Redesigning a nanobody against a DUF6455 domain-containing protein

The target is a DUF6455 domain-containing protein from Rhodobacterales.

Target sequence: MFGFKKMDEHADLVGRMADALGVDLIEEMQAGRLAPQELRATVVRCVGCGGAEDCAHFLSAHPDGADHTPAYCRNKDLLETLRGA

Starting nanobody, numbered sequentially along the chain: QVQLQESGGGLVQSGGSLRLSCAASRNGSLIFSEGWYRQAPGNQRELVASIFIDGGTEYVDSVKGRFTISRDIAENTVYLQMNSLNPEDTAVYYCKGFYFRKGGTESYWGKGTQVTVSS

All structures and outcomes here are computed, and none has been measured.

Problem: Step 1 makes two replacements in the nanobody's CDR3, R to T at position 101 and K to R at 102. How does the variant compare with its parent, the starting design?

Solution: Predicted affinity rises, and this variant becomes the parent. The contacts don't explain why: before and after, position 101 only grazes target I26, and position 102 grazes target D24 and I26.

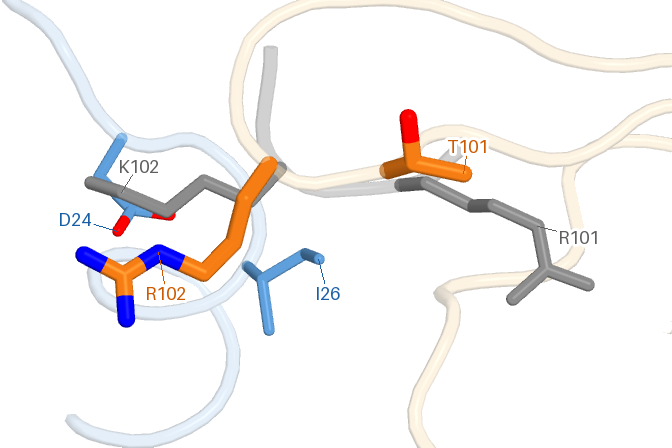
R to T at 101 and K to R at 102 near target D24 and I26, with old side chains gray, new ones orange and target residues blue. In every panel, a dashed line is a polar contact in that particular model; the text follows the consensus of the predictions, so the two can differ.

Problem: Step 2 tries F to I at position 32 in CDR1, with G to A at 56 and E to L at 58 in CDR2. What happens?

Solution: Predicted affinity falls sharply, with no reliable binding pose. The parent's F32 rests on target M7, A11 and V43, while its E58 lies against target F4 and forms a salt bridge with R40. Losing the ring or the charge could be responsible. As after any step without a gain, the parent stays.

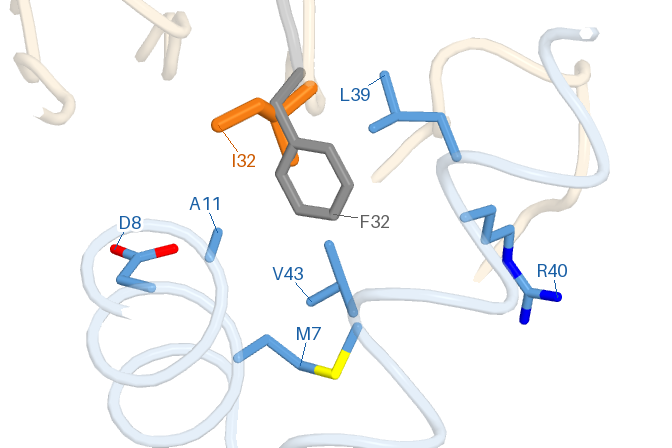
F to I at 32, with target M7, A11 and V43.

Problem: Step 3 changes CDR3, with F to V at position 98, F to L at 100 and G to R at 103. Which way does the prediction move?

Solution: Predicted affinity rises, and all three replacements enter the parent. V98 keeps only target D8, giving up A11 and D12. L100 holds on to target L39 and trades A11, G15 and L25 for I26. R103 now lies against target D19, which glycine hardly reached.

Elsewhere in the binder, R102 settles onto target D24, forming a salt bridge, T105 gains target A11, and F32 gains target L39. Removing two bulky rings may let the loop sit better, though no single replacement can be credited.

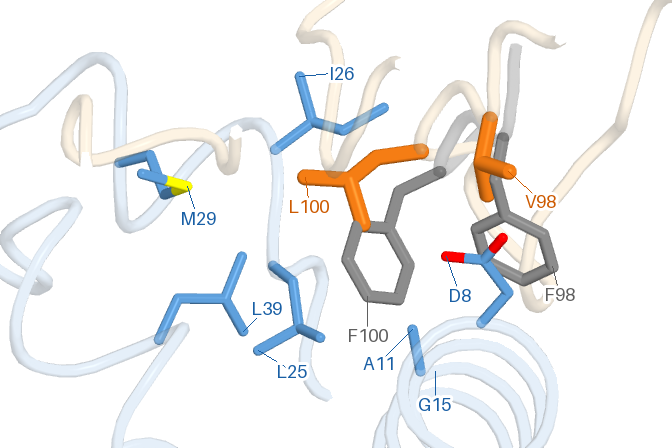
F to V at 98 and F to L at 100, with target D8, A11, I26 and L39.

Problem: Step 4 stays in CDR3, with R to K at position 102 and G to T at 104. What follows?

Solution: There is a large fall in predicted affinity. K102 keeps the positive charge but loses the salt bridge to target D24, perhaps because it lacks arginine's reach and broad tip. T104 makes new hydrogen bonds to target D12, but the neighboring T105 loses its backbone bond to that residue.

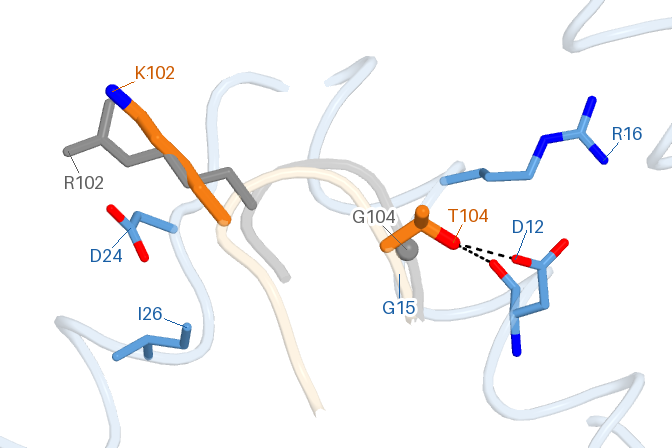
R to K at 102 and G to T at 104, with target D12 and D24.

Problem: Step 5 combines S to E at position 50 and Y to V at 59 in CDR2 with R to A at 102 in CDR3. How does it fare?

Solution: Predicted affinity falls. S50 sat against target F4, whereas E50 brings a negative charge close to target D8, which also loses its hydrogen bond from binder S33. A102 cannot pair with target D24. Both seem likelier causes than V59, since Y59 was only at the edge of the interface.

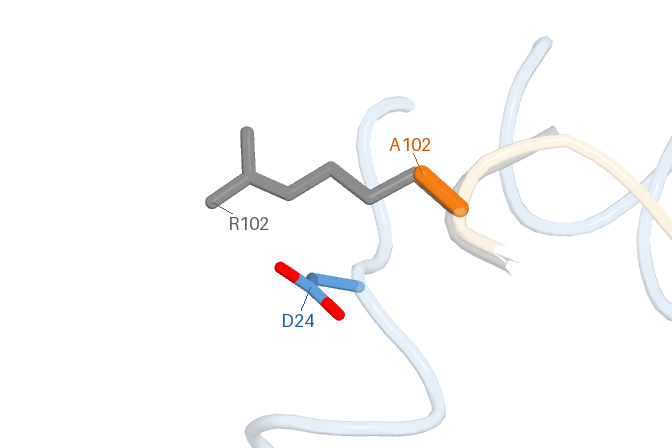
R to A at 102, with target D24.

Problem: What comes of step 6, with S to G at position 50 and I to P at 53 in CDR2, plus R to K at 103 in CDR3?

Solution: The variant falls in predicted affinity. I53 covered target M29, P36 and L39, but the compact proline merely brushes P36. G50 slips from target F4, and binder E58 loses its salt bridge to target R40. K103 still meets target D19, which points to the CDR2 changes.

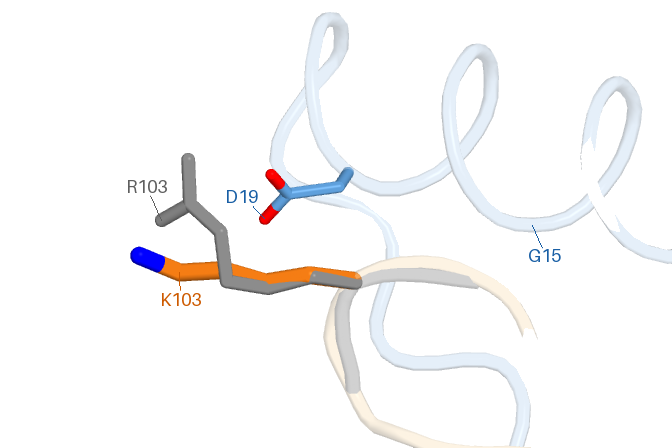
R to K at 103, with target G15 and D19.

Problem: Step 7 introduces S to F at position 50 and D to W at 54 in CDR2, and R to H at 103 in CDR3. What is the result?

Solution: Predicted affinity falls. F50 still touches target F4, and H103 hydrogen-bonds to target D19. W54 lies against target M7, P36 and R40, but gives up Q37 and the aspartate's salt bridge with R40. Its bulk may also disturb the loop, as binder F52 loses target R40 and I53 loses target M29.

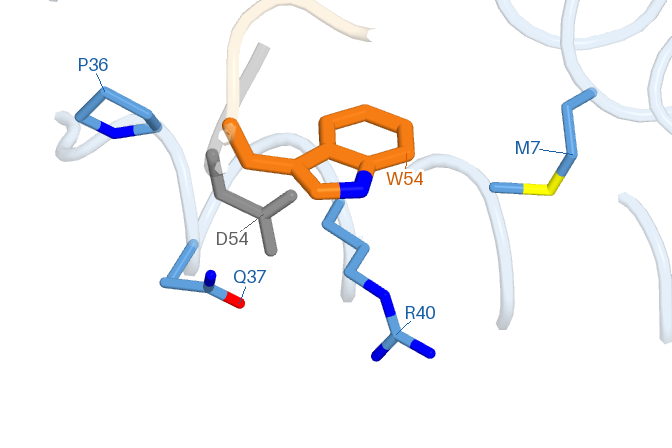
D to W at 54, with target M7, P36, Q37 and R40.

Problem: Step 8 pairs F to L at position 52 in CDR2 with T to S at 105 in CDR3. What do these do?

Solution: Predicted affinity falls steeply. L52 keeps target R40 but no longer reaches M7. S105 preserves the hydrogen bonds to target D12, yet without threonine's methyl group it loses target A11. Binder F32 also leaves target L39. Thinner nonpolar packing is a plausible cause.

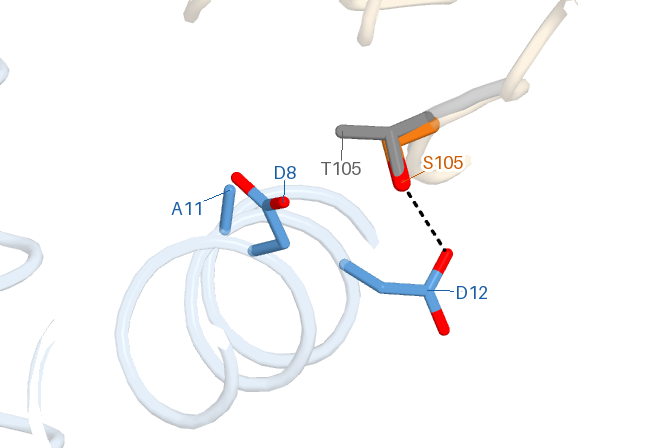
T to S at 105, with target D8, A11 and D12.

Problem: Step 9 brings I to F at position 53 and D to S at 54 in CDR2, with V to S at 98 in CDR3. How does it compare?

Solution: It falls far below the parent in predicted affinity, and its placement on the target is uncertain. Serine cannot replace D54's charge pairing with target R40, and a rigid ring may not fit where I53 meets target M29, P36 and L39. A cost from changing V98, beside target D8, is also possible.

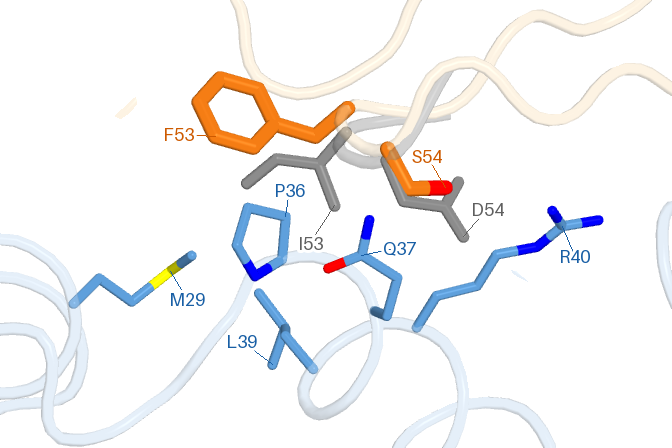
I to F at 53 and D to S at 54, overlaid on the parent's pose, with target M29, P36, L39 and R40.

Problem: Step 10 is confined to CDR2: D to N at position 54, E to F at 58 and Y to I at 59. What happens?

Solution: Predicted affinity falls a long way, and no dependable pose emerges. Asparagine has roughly aspartate's shape but no charge, and phenylalanine is neutral too. Target R40 is thus denied both of its acidic partners, the likeliest explanation.

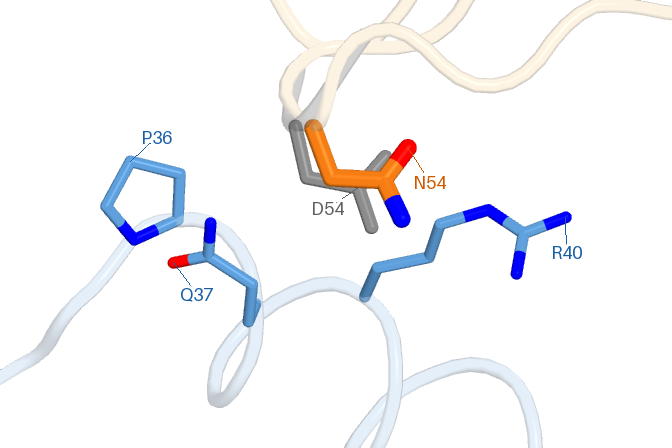
D to N at 54, with target P36, Q37 and R40.

Problem: Step 11 touches every CDR, with S to R at position 33, D to M at 54 and G to K at 104. What is the effect?

Solution: The fall in predicted affinity is large, and the complex cannot be modelled with confidence. M54 again removes a charge partner of target R40. Long side chains may also crowd the spots where S33 hydrogen-bonds to target D8 and G104 skims target D12, G15 and R16.

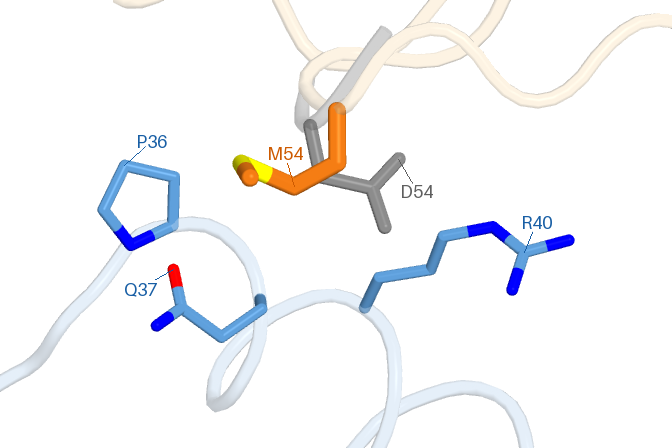
D to M at 54, with target P36, Q37 and R40.

Problem: Step 12 makes G to A at position 56 in CDR2 and R to S at 103 in CDR3. Where does that leave the design?

Solution: Predicted affinity holds about steady, so the parent is kept. A56 adds contact with target R40, and S103 still touches target D19, suggesting that a positive charge is optional there. Since A56 is tolerated here, the trouble in step 2 more likely came from positions 32 or 58.

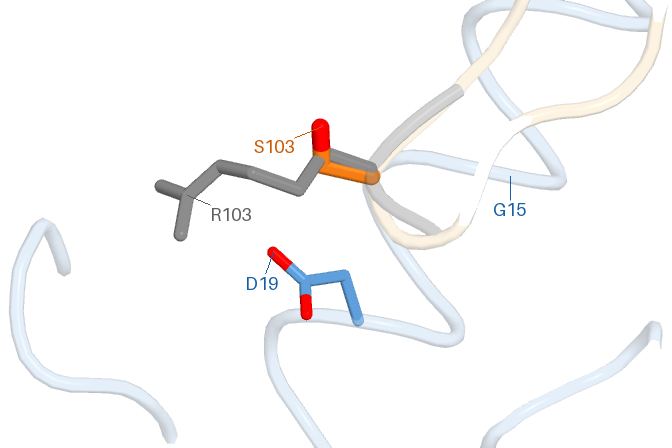
R to S at 103, with target G15 and D19.

Problem: What about step 13, with S to G at position 33 in CDR1 and F to W at 52 in CDR2?

Solution: Predicted affinity is essentially unchanged, and neither replacement is carried forward. G33 gives up the hydrogen bond to target D8. W52 keeps target M7 and R40 and adds F4, which also gains binder Y37, K96 and V98 while losing E58. The new packing may offset the lost bond.

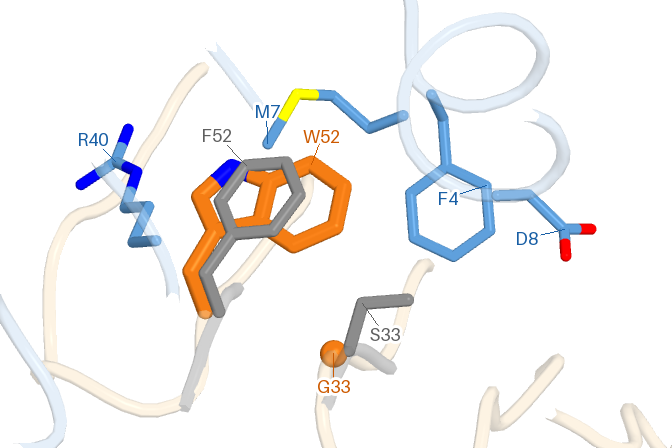
S to G at 33 and F to W at 52, with target F4, M7, D8 and R40.

Problem: Step 14 tries D to S at position 54 and Y to R at 59 in CDR2, with T to I at 105 in CDR3. How does it fare?

Solution: Predicted affinity falls heavily, with no trustworthy pose. S54 cannot form a salt bridge with target R40, and isoleucine lacks the hydroxyl that T105 offers target D12. Polar anchors in two loops are removed together, and either could matter.

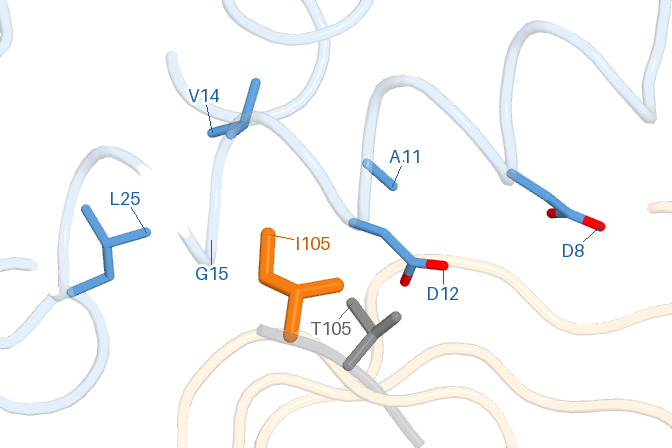
T to I at 105, with target D8, A11 and D12.

Problem: Step 15 uses L to F at position 30 and F to Y at 32 in CDR1, plus R to K at 103 in CDR3. What follows?

Solution: Predicted affinity falls. F30 retains target I26 and M29 and adds Q30, and K103 stays on target D19. Y32, however, keeps target A11 and V43 while losing M7 and L39. Its hydroxyl may be a poor match for this greasy patch.

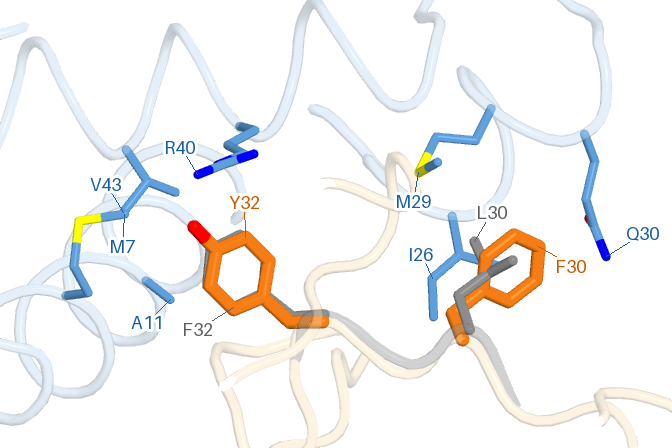
L to F at 30 and F to Y at 32, with target M7, A11, I26, M29 and V43.

Problem: Step 16 changes neighbors in CDR1, F to M at position 32 and S to D at 33. What is the outcome?

Solution: A steep fall in predicted affinity results. M32 touches target A11 and L39 but misses M7 and V43. D33 swaps a hydrogen bond to target D8 for a like charge beside it. Step 13 tolerated losing that bond, so repulsion and poorer packing are the stronger suspects.

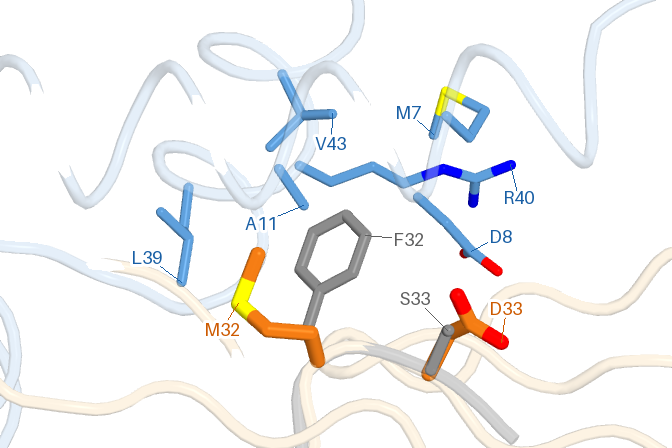
F to M at 32 and S to D at 33, with target M7, D8, A11, L39 and V43.

Problem: Step 17 returns two CDR3 residues to their starting identities, V to F at position 98 and R to K at 102. What happens?

Solution: Predicted affinity falls sharply. K102 loses target D24. F98 regains target A11, but binder T105 loses that contact and L100 leaves target L39. The ring may displace its neighbors, consistent with the rearrangement in step 3.

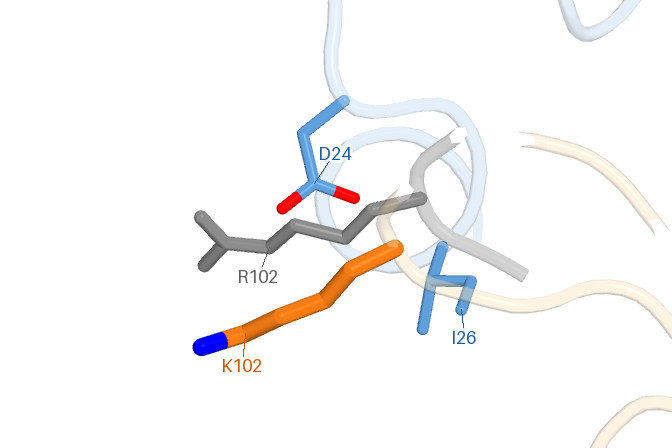
R to K at 102, with target D24 and I26.

Problem: Step 18 makes R to L at position 102 and T to N at 105, both in CDR3. Which way does it go?

Solution: Predicted affinity falls by a wide margin. Uncharged L102 only skims target D24. N105 bonds to the backbone of target A11 but drops threonine's hydrogen bonds to target D12, and binder R103 leaves target D19. The loop appears to lose its hold on this acidic stretch.

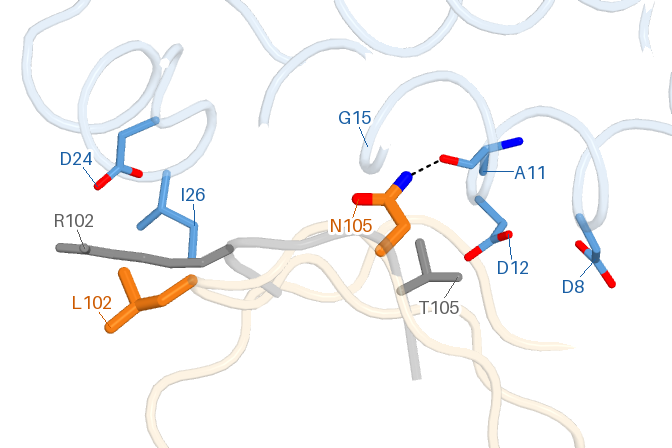
R to L at 102 and T to N at 105, with target A11, D12 and D24.

Problem: Step 19 combines S to T at position 33 in CDR1 with R to K at 102 in CDR3. What is the effect?

Solution: Predicted affinity falls. T33 has a hydroxyl but loses serine's hydrogen bond to target D8, and K102 once more makes no salt bridge with target D24. Lysine's repeated failure to form that pair suggests that charge alone is not enough.

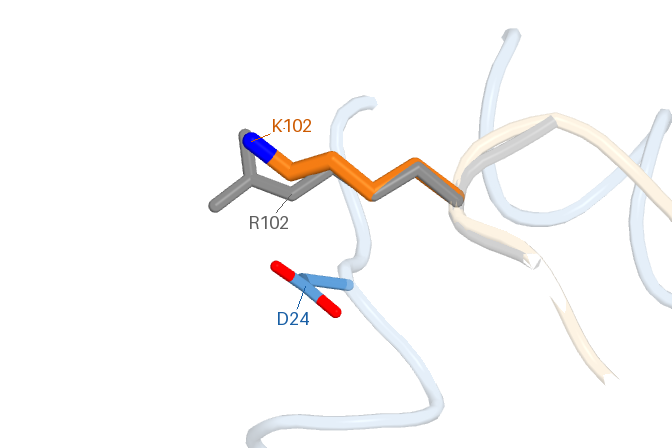
R to K at 102, with target D24.

The best design is the parent from step 3, carrying V98, L100, T101, R102 and R103. Its predicted affinity is far above that of the start, and its interface is modelled with confidence.

Final sequence: QVQLQESGGGLVQSGGSLRLSCAASRNGSLIFSEGWYRQAPGNQRELVASIFIDGGTEYVDSVKGRFTISRDIAENTVYLQMNSLNPEDTAVYYCKGVYLTRRGTESYWGKGTQVTVSS

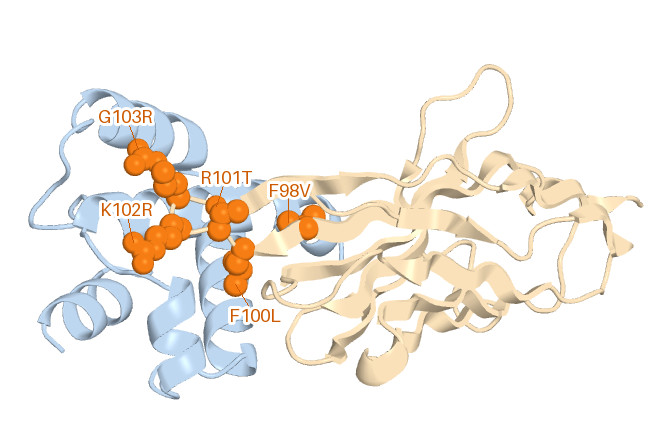
The final complex, with the target pale blue, the binder pale orange and side chains that differ from the start as orange spheres.

The predictions favor a binder that matches this target's charges around a nonpolar center. Binder D54 and E58 pair with target R40, R102 with target D24 and K96 with target D8, while T105 hydrogen-bonds to target D12 and packs against A11. Every variant that replaces D54, E58, R102 or T105 falls in predicted affinity, though always alongside other changes.

For packing, the predictions favor phenylalanine at binder position 32 against target M7, A11, L39 and V43, an aromatic ring at 52, and isoleucine at 53 against target M29, P36 and L39. In CDR3, the smaller V98 and L100 belong to the preferred combination, while positions 56 and 103 appear to allow some variation. They argue against acids at 33 or 50 near target D8, lysine in place of R102, and any replacement that takes an acidic partner from target R40.